# Substitutions in a minibinder against a Rhizomicrobium MarR family regulator

The target is a DNA-binding MarR family transcriptional regulator from Rhizomicrobium.

Target sequence: MPKTIQNDLPFVLHDVARLMRTRFDQYARQFGMTRAQCVTLMKLECRPGMSQTELAAILEVEPITVARLIDRLEASGFVERRPDPSDRRMHRLHLLPAATPLIAEIDKYRAMAVAKLREVVDPADWEAAHRVLLQFKETLLTEGFGAPEGDQS

Starting binder sequence: SSPGVEKLMKEVKALIKKAQKLLDEGIIQVDTPKGRKLMKEVKKFVKKAQKVLPDNKDIKEKVKALLEAKTMKQLFVALRLMEPALEAVM

Here is the predicted structure of the unmutated complex.
């Protein structure tokens, strides 16, 4: 690939996203947590009582990966499996109170990280970038993007 | 920053090291001889912290997390969360 492609907009966007994930991983390790564990706690806060299958779909990872993740969170005392009242064979995932201050601290970190990024650009540029990225997202969600009609094997 | 808060910061860092050591030794539950010994030290820290730190919802919640920890991982995380709370007061 030409060296100029690594500085084009899609490559820079990818790198920024990767660096943000890397910084979050470094932060989460201070608490003995992985990014996946922290994201799981945040998803369960938004949607209590989901199953492991539903969580695996949301995280876009293999079921065995979610099962191991939940086992560790349960052993640590941040999540519990509860029987579904209407189907005792199904288990629903719930946060335990010990997770609340951790989630609050994660939210504070995310707000601080955003604030630091805002400091290096004019507010108008930030708003323009946000608008542009939302347009990119909508375009990428459009059915048929990136998949040539009739040429796919 | 307050000399009392700086002393608390040194104490919490020492408690974090002790908690990490117990985790490294495979101690899972606080309700063990080594975990109870550490929890006794944590309770002394909390008494000092309550005298020095502001009595707000954030501090109350973090103190509760320390005192109610049942696993060594919960205790470790609660101790690590005290660091930024102390920094905010410094």
């Amino acid at each position: 690939m030409p060296k100029t492609i690594q500085n084009d907009l899609p490559f820079v966007l990818h790198d920024v996203a990767r660096l943000m994930r890397t910084r979050f991983d470094q932060y989460a390790r201070q608490f003995g947590m992985t990014r996946a564990q922290c994201v799981t706690l945040m998803k369960l806060e938004c949607r209590p009582g989901m199953s492991q299958t539903e969580l695996a779909a949301i995280l876009e990872v293999e079921p065995i990966t979610v099962a191991r993740l939940i086992d560790r969170l349960e052993a640590s005392g941040f999540v519990e499996r509860r029987p579904d009242p209407s189907d005792r064979r199904m288990h629903r995932l719930h946060l335990l109170p010990a997770a609340t201050p951790l989630i609050a601290e994660i939210d504070k970190y995310r707000a601080m990280a955003v604030a630091k990024l805002r400091e290096v650009v004019d507010p108008a540029d930030w708003e323009a970038a946000h608008r542009v990225l939302l347009q990119f997202k909508e375009t990428l969600l459009t059915e048929g993007f990136g998949a040539p009609e009739g040429d796919q094997s | 920053s307050s000399p009392g808060v700086e002393k608390l910061m040194k104490e919490v860092k020492a408690l974090i090291k002790k908690a990490q050591k117990l985790l490294d030794e495979g101690i899972i539950q606080v309700d063990t001889p080594k975990g109870r010994k550490l929890m006794k030290e944590v309770k002394k820290f909390v008494k000092k912290a309550q005298k020095v730190l502001p009595d707000n919802k954030d501090i109350k919640e973090k103190v509760k997390a320390l005192l109610e920890a049942k696993t060594m991982k919960q205790l470790f995380v609660a101790l690590r969360l005290m660091e930024p709370a102390l920094e905010a007061v410094m």

All structures and outcomes below are computational predictions, and none has been confirmed by experiment.

1. Q74E changes Gln74, in helix 4 of the binder, which hydrogen bonds to the backbone of target Gly77 and lies against Gly77, Phe78 and Ala98. Predicted binding worsens with Q74E. The variant has no reliable placement on the target. Glutamate has the shape of glutamine but is charged and cannot donate a hydrogen bond, so it probably suits a backbone carbonyl poorly.

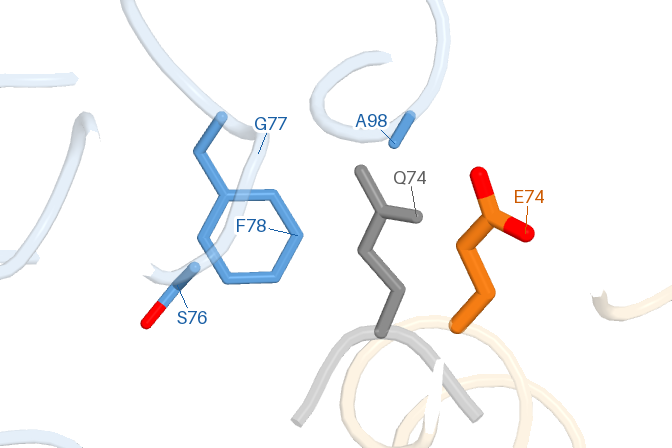
Q74E beside target Ser76, Gly77, Phe78 and Ala98, with the old side chain in gray, the new one in orange and target residues in blue. Dashes in these pictures mark polar contacts in a single prediction; the text counts only contacts that most of the models share.

2. L81P replaces binder Leu81, a helix 4 residue that rests on target Phe31, Pro101, Leu102 and Glu105. With L81P, the modelled association seems to deteriorate relative to the starting design. No dependable complex emerges. Proline both gives up much of the nonpolar side chain and tends to disrupt helices, and either effect could be responsible.

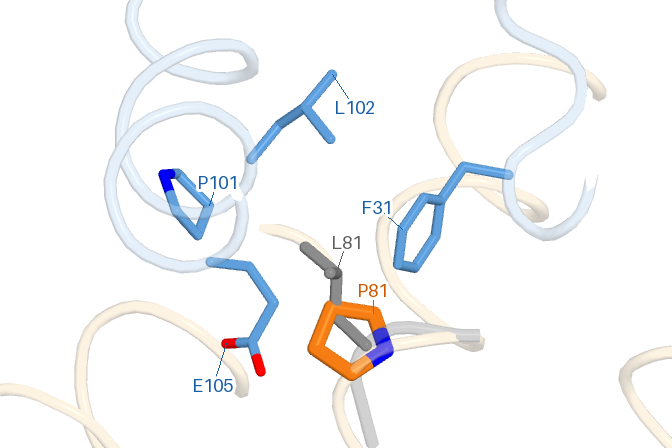
L81P overlaid on the earlier design's pose, with target Phe31, Pro101, Leu102 and Glu105.

3. A65M+Q74N alters binder Ala65, which grazes target Pro101 from helix 3, and binder Gln74, the partner of the target's Gly77 backbone. The expected effect on affinity is detrimental. The new contacts are uncertain. Asparagine may be too short to reach the backbone, or methionine too bulky for its site, and the pair does not separate these possibilities.

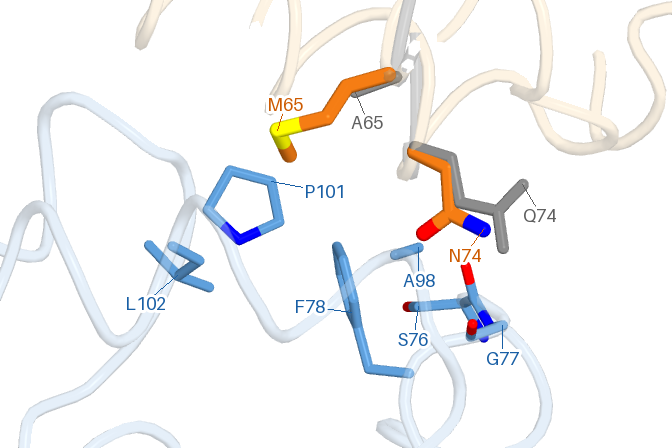
A65M+Q74N overlaid on the earlier design's pose, with target Ser76, Gly77, Phe78, Ala98, Pro101 and Leu102.

4. A65L+L81D changes binder Ala65, at the edge of target Pro101, along with binder Leu81, which covers the target surface around Phe31 and Leu102. Against the starting design, the computed binding outcome is a loss. The binder's position is unresolved. Placing a carboxylate on a nonpolar surface near target Glu105 is a likely cost, although Leu65 of the binder may also contribute.

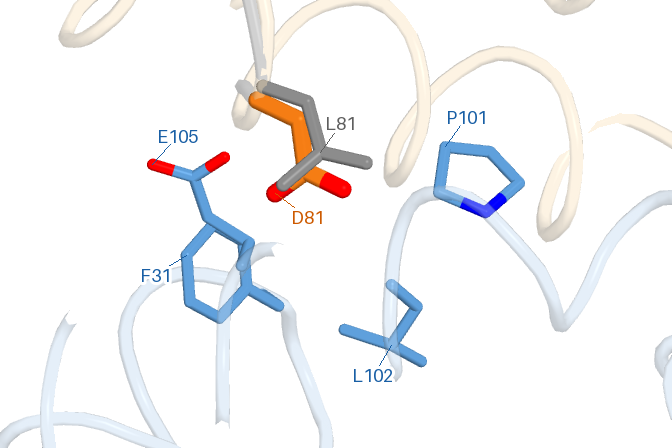
L81D overlaid on the earlier design's pose, with target Phe31, Pro101, Leu102 and Glu105.

5. L81A shortens the same binder leucine, which touches target Phe31, Pro101, Leu102 and Glu105, to a methyl side chain. Bearing L81A, the binder is predicted to bind less strongly. It again lacks a well-defined bound position. Alanine is uncharged and favors helices, so the result suggests that the nonpolar bulk of leucine matters in itself.

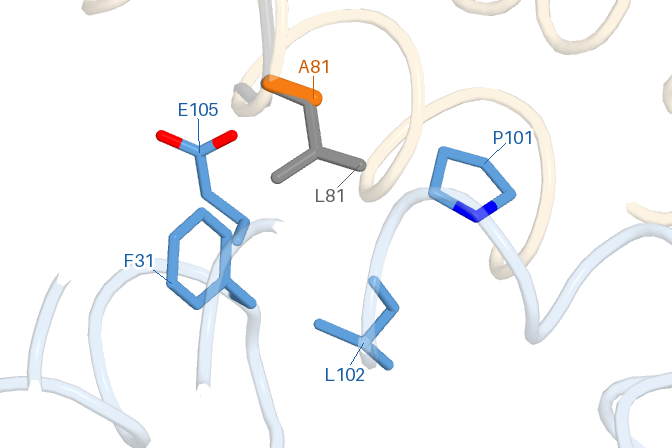
L81A overlaid on the earlier design's pose, with target Phe31, Pro101, Leu102 and Glu105.

6. A65V enlarges binder Ala65, which only brushes target Pro101. Predicted binding improves with A65V, and the substitution is carried forward in the best design so far. Val65 sits against target Pro101, plausibly filling a small gap with a compact nonpolar group. Elsewhere, binder Gln74 adds a hydrogen bond to the backbone of target Ser76, binder Val77 trades target Phe78 for Met33, and binder Leu81 loses touch with target Pro101.

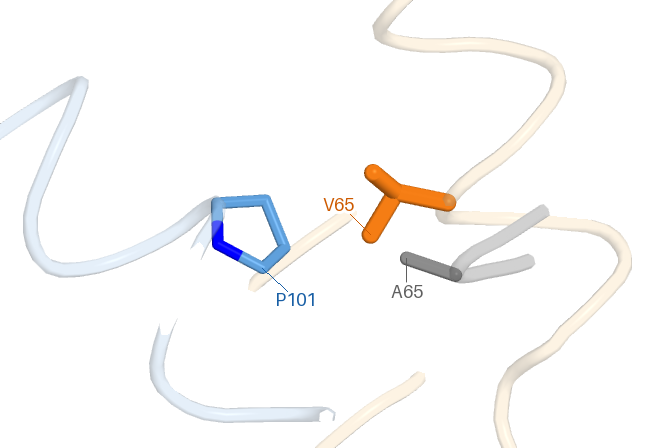
A65V beside target Pro101.

7. K62Q neutralizes binder Lys62 in helix 3, which forms a salt bridge with target Glu105 and also lies near the positive charge of target Lys108. With K62Q, the modelled association seems to deteriorate relative to the A65V design. No trustworthy arrangement of the complex is found. In this design, the attraction to Glu105 apparently outweighs any repulsion from Lys108.

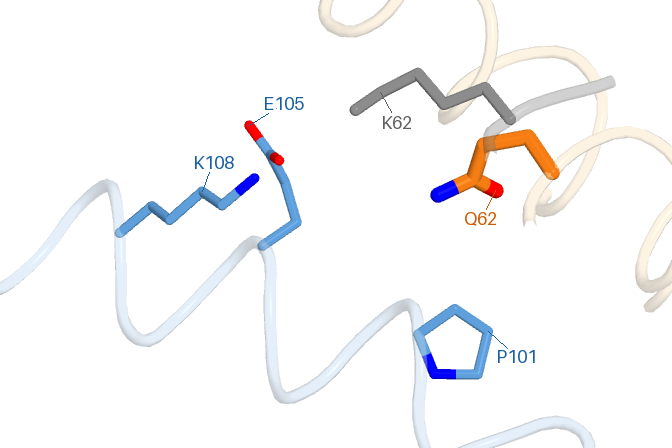
K62Q with target Pro101, Glu105 and Lys108.

8. R80Y replaces binder Arg80 in helix 4, which hydrogen bonds to the backbone of target Gln30 and lies along Gln30 and Phe31. The expected effect on affinity is strongly detrimental. Contacts for the tyrosine cannot be assigned. A rigid ring probably cannot imitate arginine, whose flexible stem can follow the target surface while its tip donates a hydrogen bond.

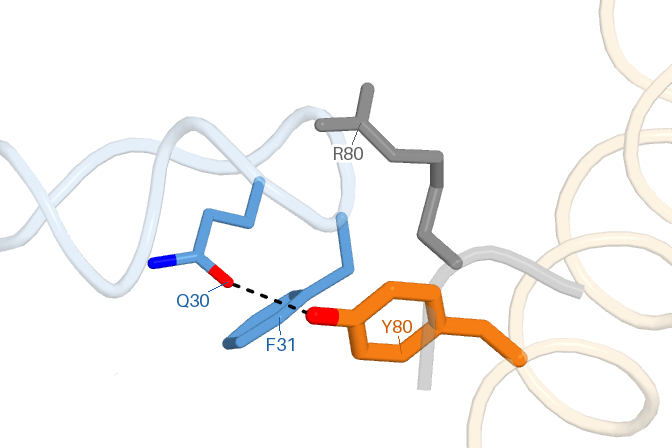
R80Y with target Gln30 and Phe31.

9. K73S shortens binder Lys73 in helix 4, which hydrogen bonds to the backbone of target Gly32 and touches Ser76. Compared with the best design so far, the computed binding outcome is a wash, and the substitution is not kept. The serine contacts target Ser76 and hydrogen bonds to it. Binder Phe76, Val77 and Leu81 regain target Phe31, Phe78 and Pro101, respectively. Meanwhile, binder Gln74 loses its bond to target Ser76, and binder Asp58 loses both a salt bridge with target Lys108 and its proximity to the like charge of Glu105. These changes may roughly cancel.

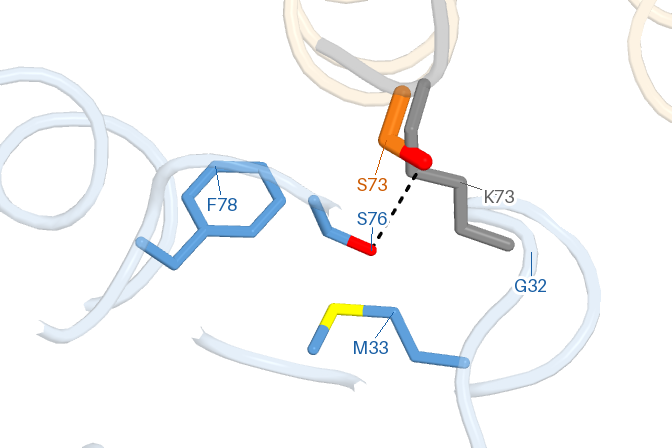
K73S with target Gly32, Met33, Ser76 and Phe78.

10. K73N puts a short amide in place of binder Lys73, which reaches target Gly32 and Ser76. Bearing K73N, the binder is predicted to bind far less strongly. No reliable complex is obtained. Asparagine may fall short of the Gly32 backbone, but serine also lacks that bond and is tolerated, so the contacts do not explain the size of the loss.

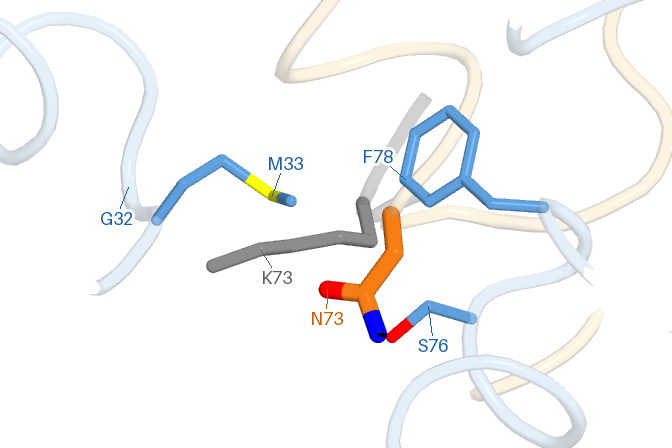
K73N with target Gly32, Met33, Ser76 and Phe78.

11. K73A+Q74A trims neighboring binder residues that hydrogen bond to the target backbone, Lys73 to target Gly32 and Gln74 to target Ser76 and Gly77. Predicted binding worsens with K73A+Q74A. The bound geometry is uncertain. Methyl side chains cannot make these bonds and offer less surface to target Ser76, Phe78 and Ala98. This probably accounts for the result, though the share of each substitution is unknown.

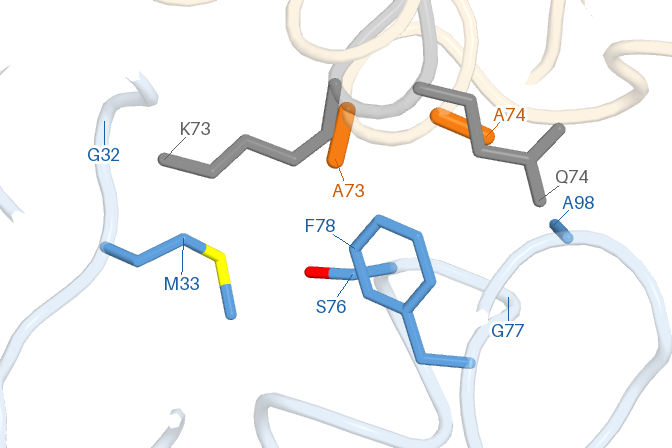
K73A+Q74A with target Gly32, Met33, Ser76, Gly77, Phe78 and Ala98.

12. K62A removes the charge and most of the side chain of binder Lys62, which pairs with target Glu105 near Lys108. With K62A, the modelled association seems to deteriorate sharply. The binder cannot be placed with confidence. Like K62Q, this points to a useful salt bridge in the A65V design, and the larger loss hints that side-chain length or polarity also counts.

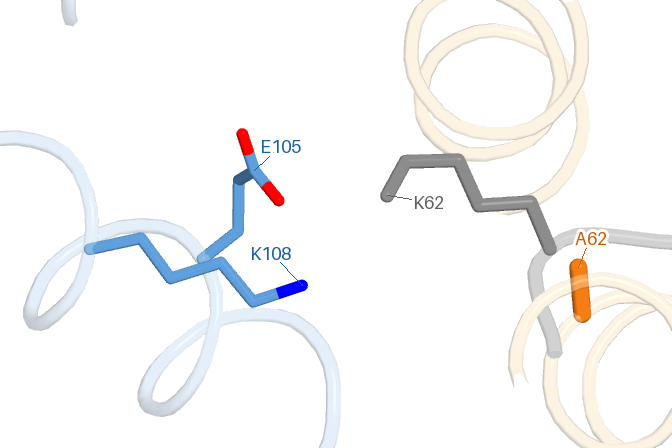
K62A with target Glu105 and Lys108.

13. V77E introduces an acid at binder Val77, a helix 4 residue nestled against target Phe31, Met33 and Leu102. The expected effect on affinity is strongly detrimental. No clear binding mode remains. The likely reason is that a carboxylate would have to shed water among nonpolar side chains that offer it no compensating partner.

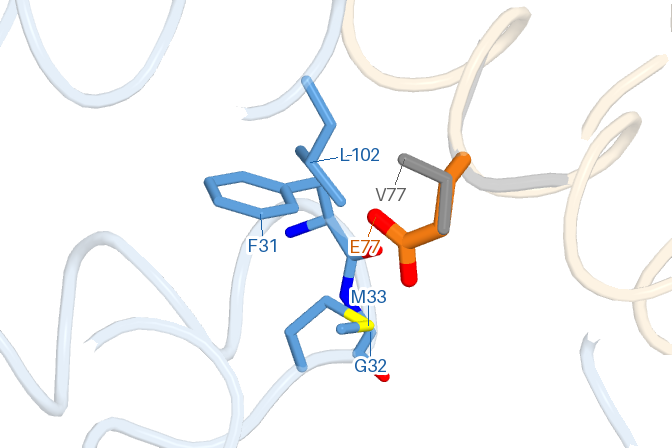
V77E overlaid on the earlier design's pose, with target Phe31, Gly32, Met33 and Leu102.

14. I27E+P84K changes binder Ile27, in a loop, and binder Pro84, in helix 4, neither of which has a steady contact with the target. Against the A65V design, the computed binding outcome is a large gain, and both substitutions are carried forward. Lys84 hydrogen bonds to target Gln30 and lies against Phe31 and Glu105, while binder Glu27 makes no lasting contact. Binder Phe76, Val77 and Leu81 pick up target Phe31, Phe78 and Pro101, respectively. Binder Asp58 is no longer close to target Glu105, binder Lys62 loses its salt bridge to that residue, and binder Gln74 loses its bond to target Ser76. Lysine plausibly extends the interface, and removing proline may steady helix 4, but neither substitution is tested alone.

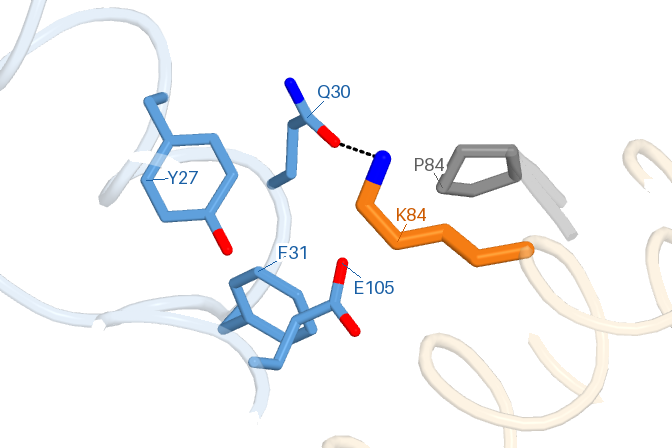
P84K with target Tyr27, Gln30, Phe31 and Glu105.

15. V77F enlarges binder Val77, which now touches target Phe31, Phe78 and Leu102. Bearing V77F, the binder is predicted to bind less strongly than the best design so far. The ring keeps Phe31 and Leu102 but leaves Phe78 for target Pro101 and Glu105. Binder Leu81 loses target Phe31 and Pro101, and binder Lys84 loses its bond to target Gln30. Binder Gln74 gains a bond to the target's Ser76 backbone and binder Phe76 reaches target Gly32, yet crowding of the ring's neighbors appears to cost more.

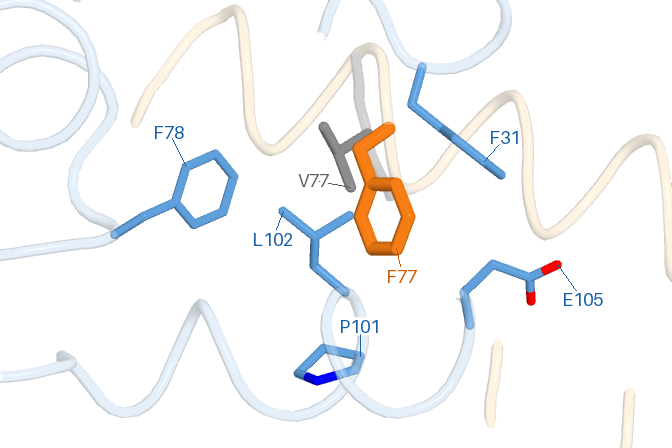
V77F with target Phe31, Phe78, Pro101, Leu102 and Glu105.

16. F76L+K84L replaces binder Phe76, which leans on target Phe31, and binder Lys84, which bonds to target Gln30 and touches Phe31 and Glu105. Predicted binding worsens with F76L+K84L. In the binder, Leu76 has no steady contact and Leu84 only rests on target Gln30. Binder Val77 loses target Phe78 and Leu102, and binder Arg80 loses its bond to the target backbone. Salt bridges form from binder Glu61 to target Lys108 and from binder Lys62 to target Glu105, although binder Asp58 also approaches that acid. Poorer coverage around target Gln30 and Phe31 is a likely cause, and either substitution could contribute.

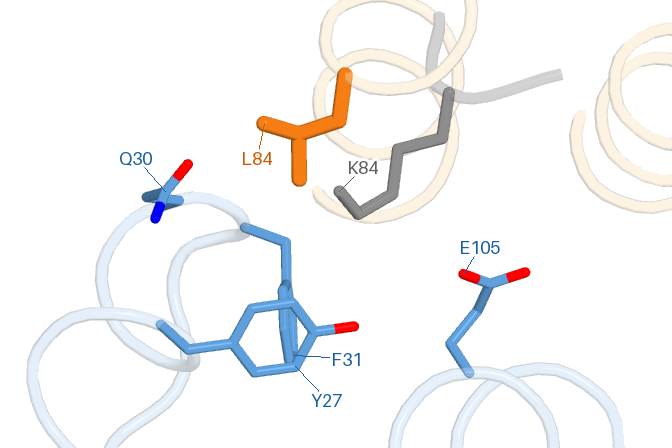
K84L with target Tyr27, Gln30, Phe31 and Glu105.

17. K73Q places a long, neutral amide at binder Lys73, which bonds to the backbone of target Gly32 and contacts Ser76 and Phe78. With K73Q, the modelled association seems to improve, and the substitution is kept. Gln73 retains these contacts and adds a hydrogen bond to the backbone of target Phe31, while binder Gln74 recovers its bond to the target's Ser76 backbone. Glutamine probably combines suitable hydrogen-bonding geometry with a reach that asparagine lacks, although the two are tested in different designs.

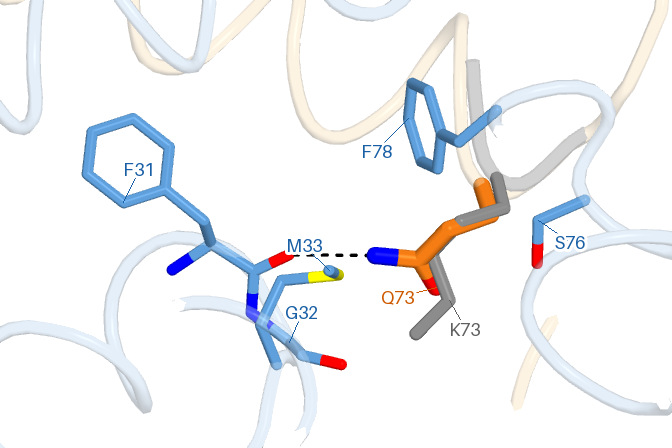
K73Q with target Phe31, Gly32, Met33, Ser76 and Phe78.

The best design overall carries I27E+A65V+K73Q+P84K. Its predicted binding is far better than that of the starting design, and its interface is modelled with confidence.

Final binder sequence: SSPGVEKLMKEVKALIKKAQKLLDEGEIQVDTPKGRKLMKEVKKFVKKAQKVLPDNKDIKEKVKVLLEAKTMQQLFVALRLMEKALEAVM

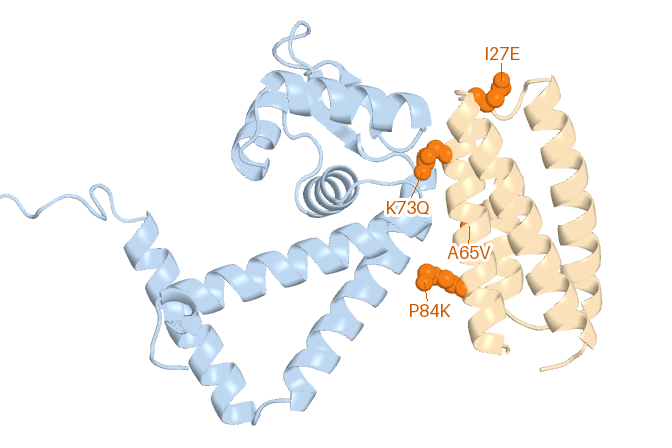
The whole final complex, with the target in pale blue, the binder in pale orange and the side chains of I27E+A65V+K73Q+P84K as orange spheres.

The predictions favor a binder whose helix 4 covers the nonpolar target surface formed by Phe31, Phe78, Pro101 and Leu102. On the binder, this calls for a compact valine at position 77 and a full leucine at 81, flanked by Phe76 and, from helix 3, Val65.

Around that core, they favor polar side chains that reach the target backbone. Binder Gln73 meets target Phe31 and Gly32, binder Gln74 meets target Ser76 and Gly77, and binder Arg80 meets target Gln30. Binder Thr71, never varied, also bonds to the Ser76 backbone. Binder Lys84, favored together with Glu27, adds a bond to target Gln30. Binder Lys62 matters while it pairs with target Glu105, though the final design lacks that bridge.

The predictions argue against acids at binder positions 74 and 77, and probably 81. They also disfavor proline or alanine at 81, aromatic rings at 77 or 80, asparagine at 73, and the paired leucines at 76 and 84.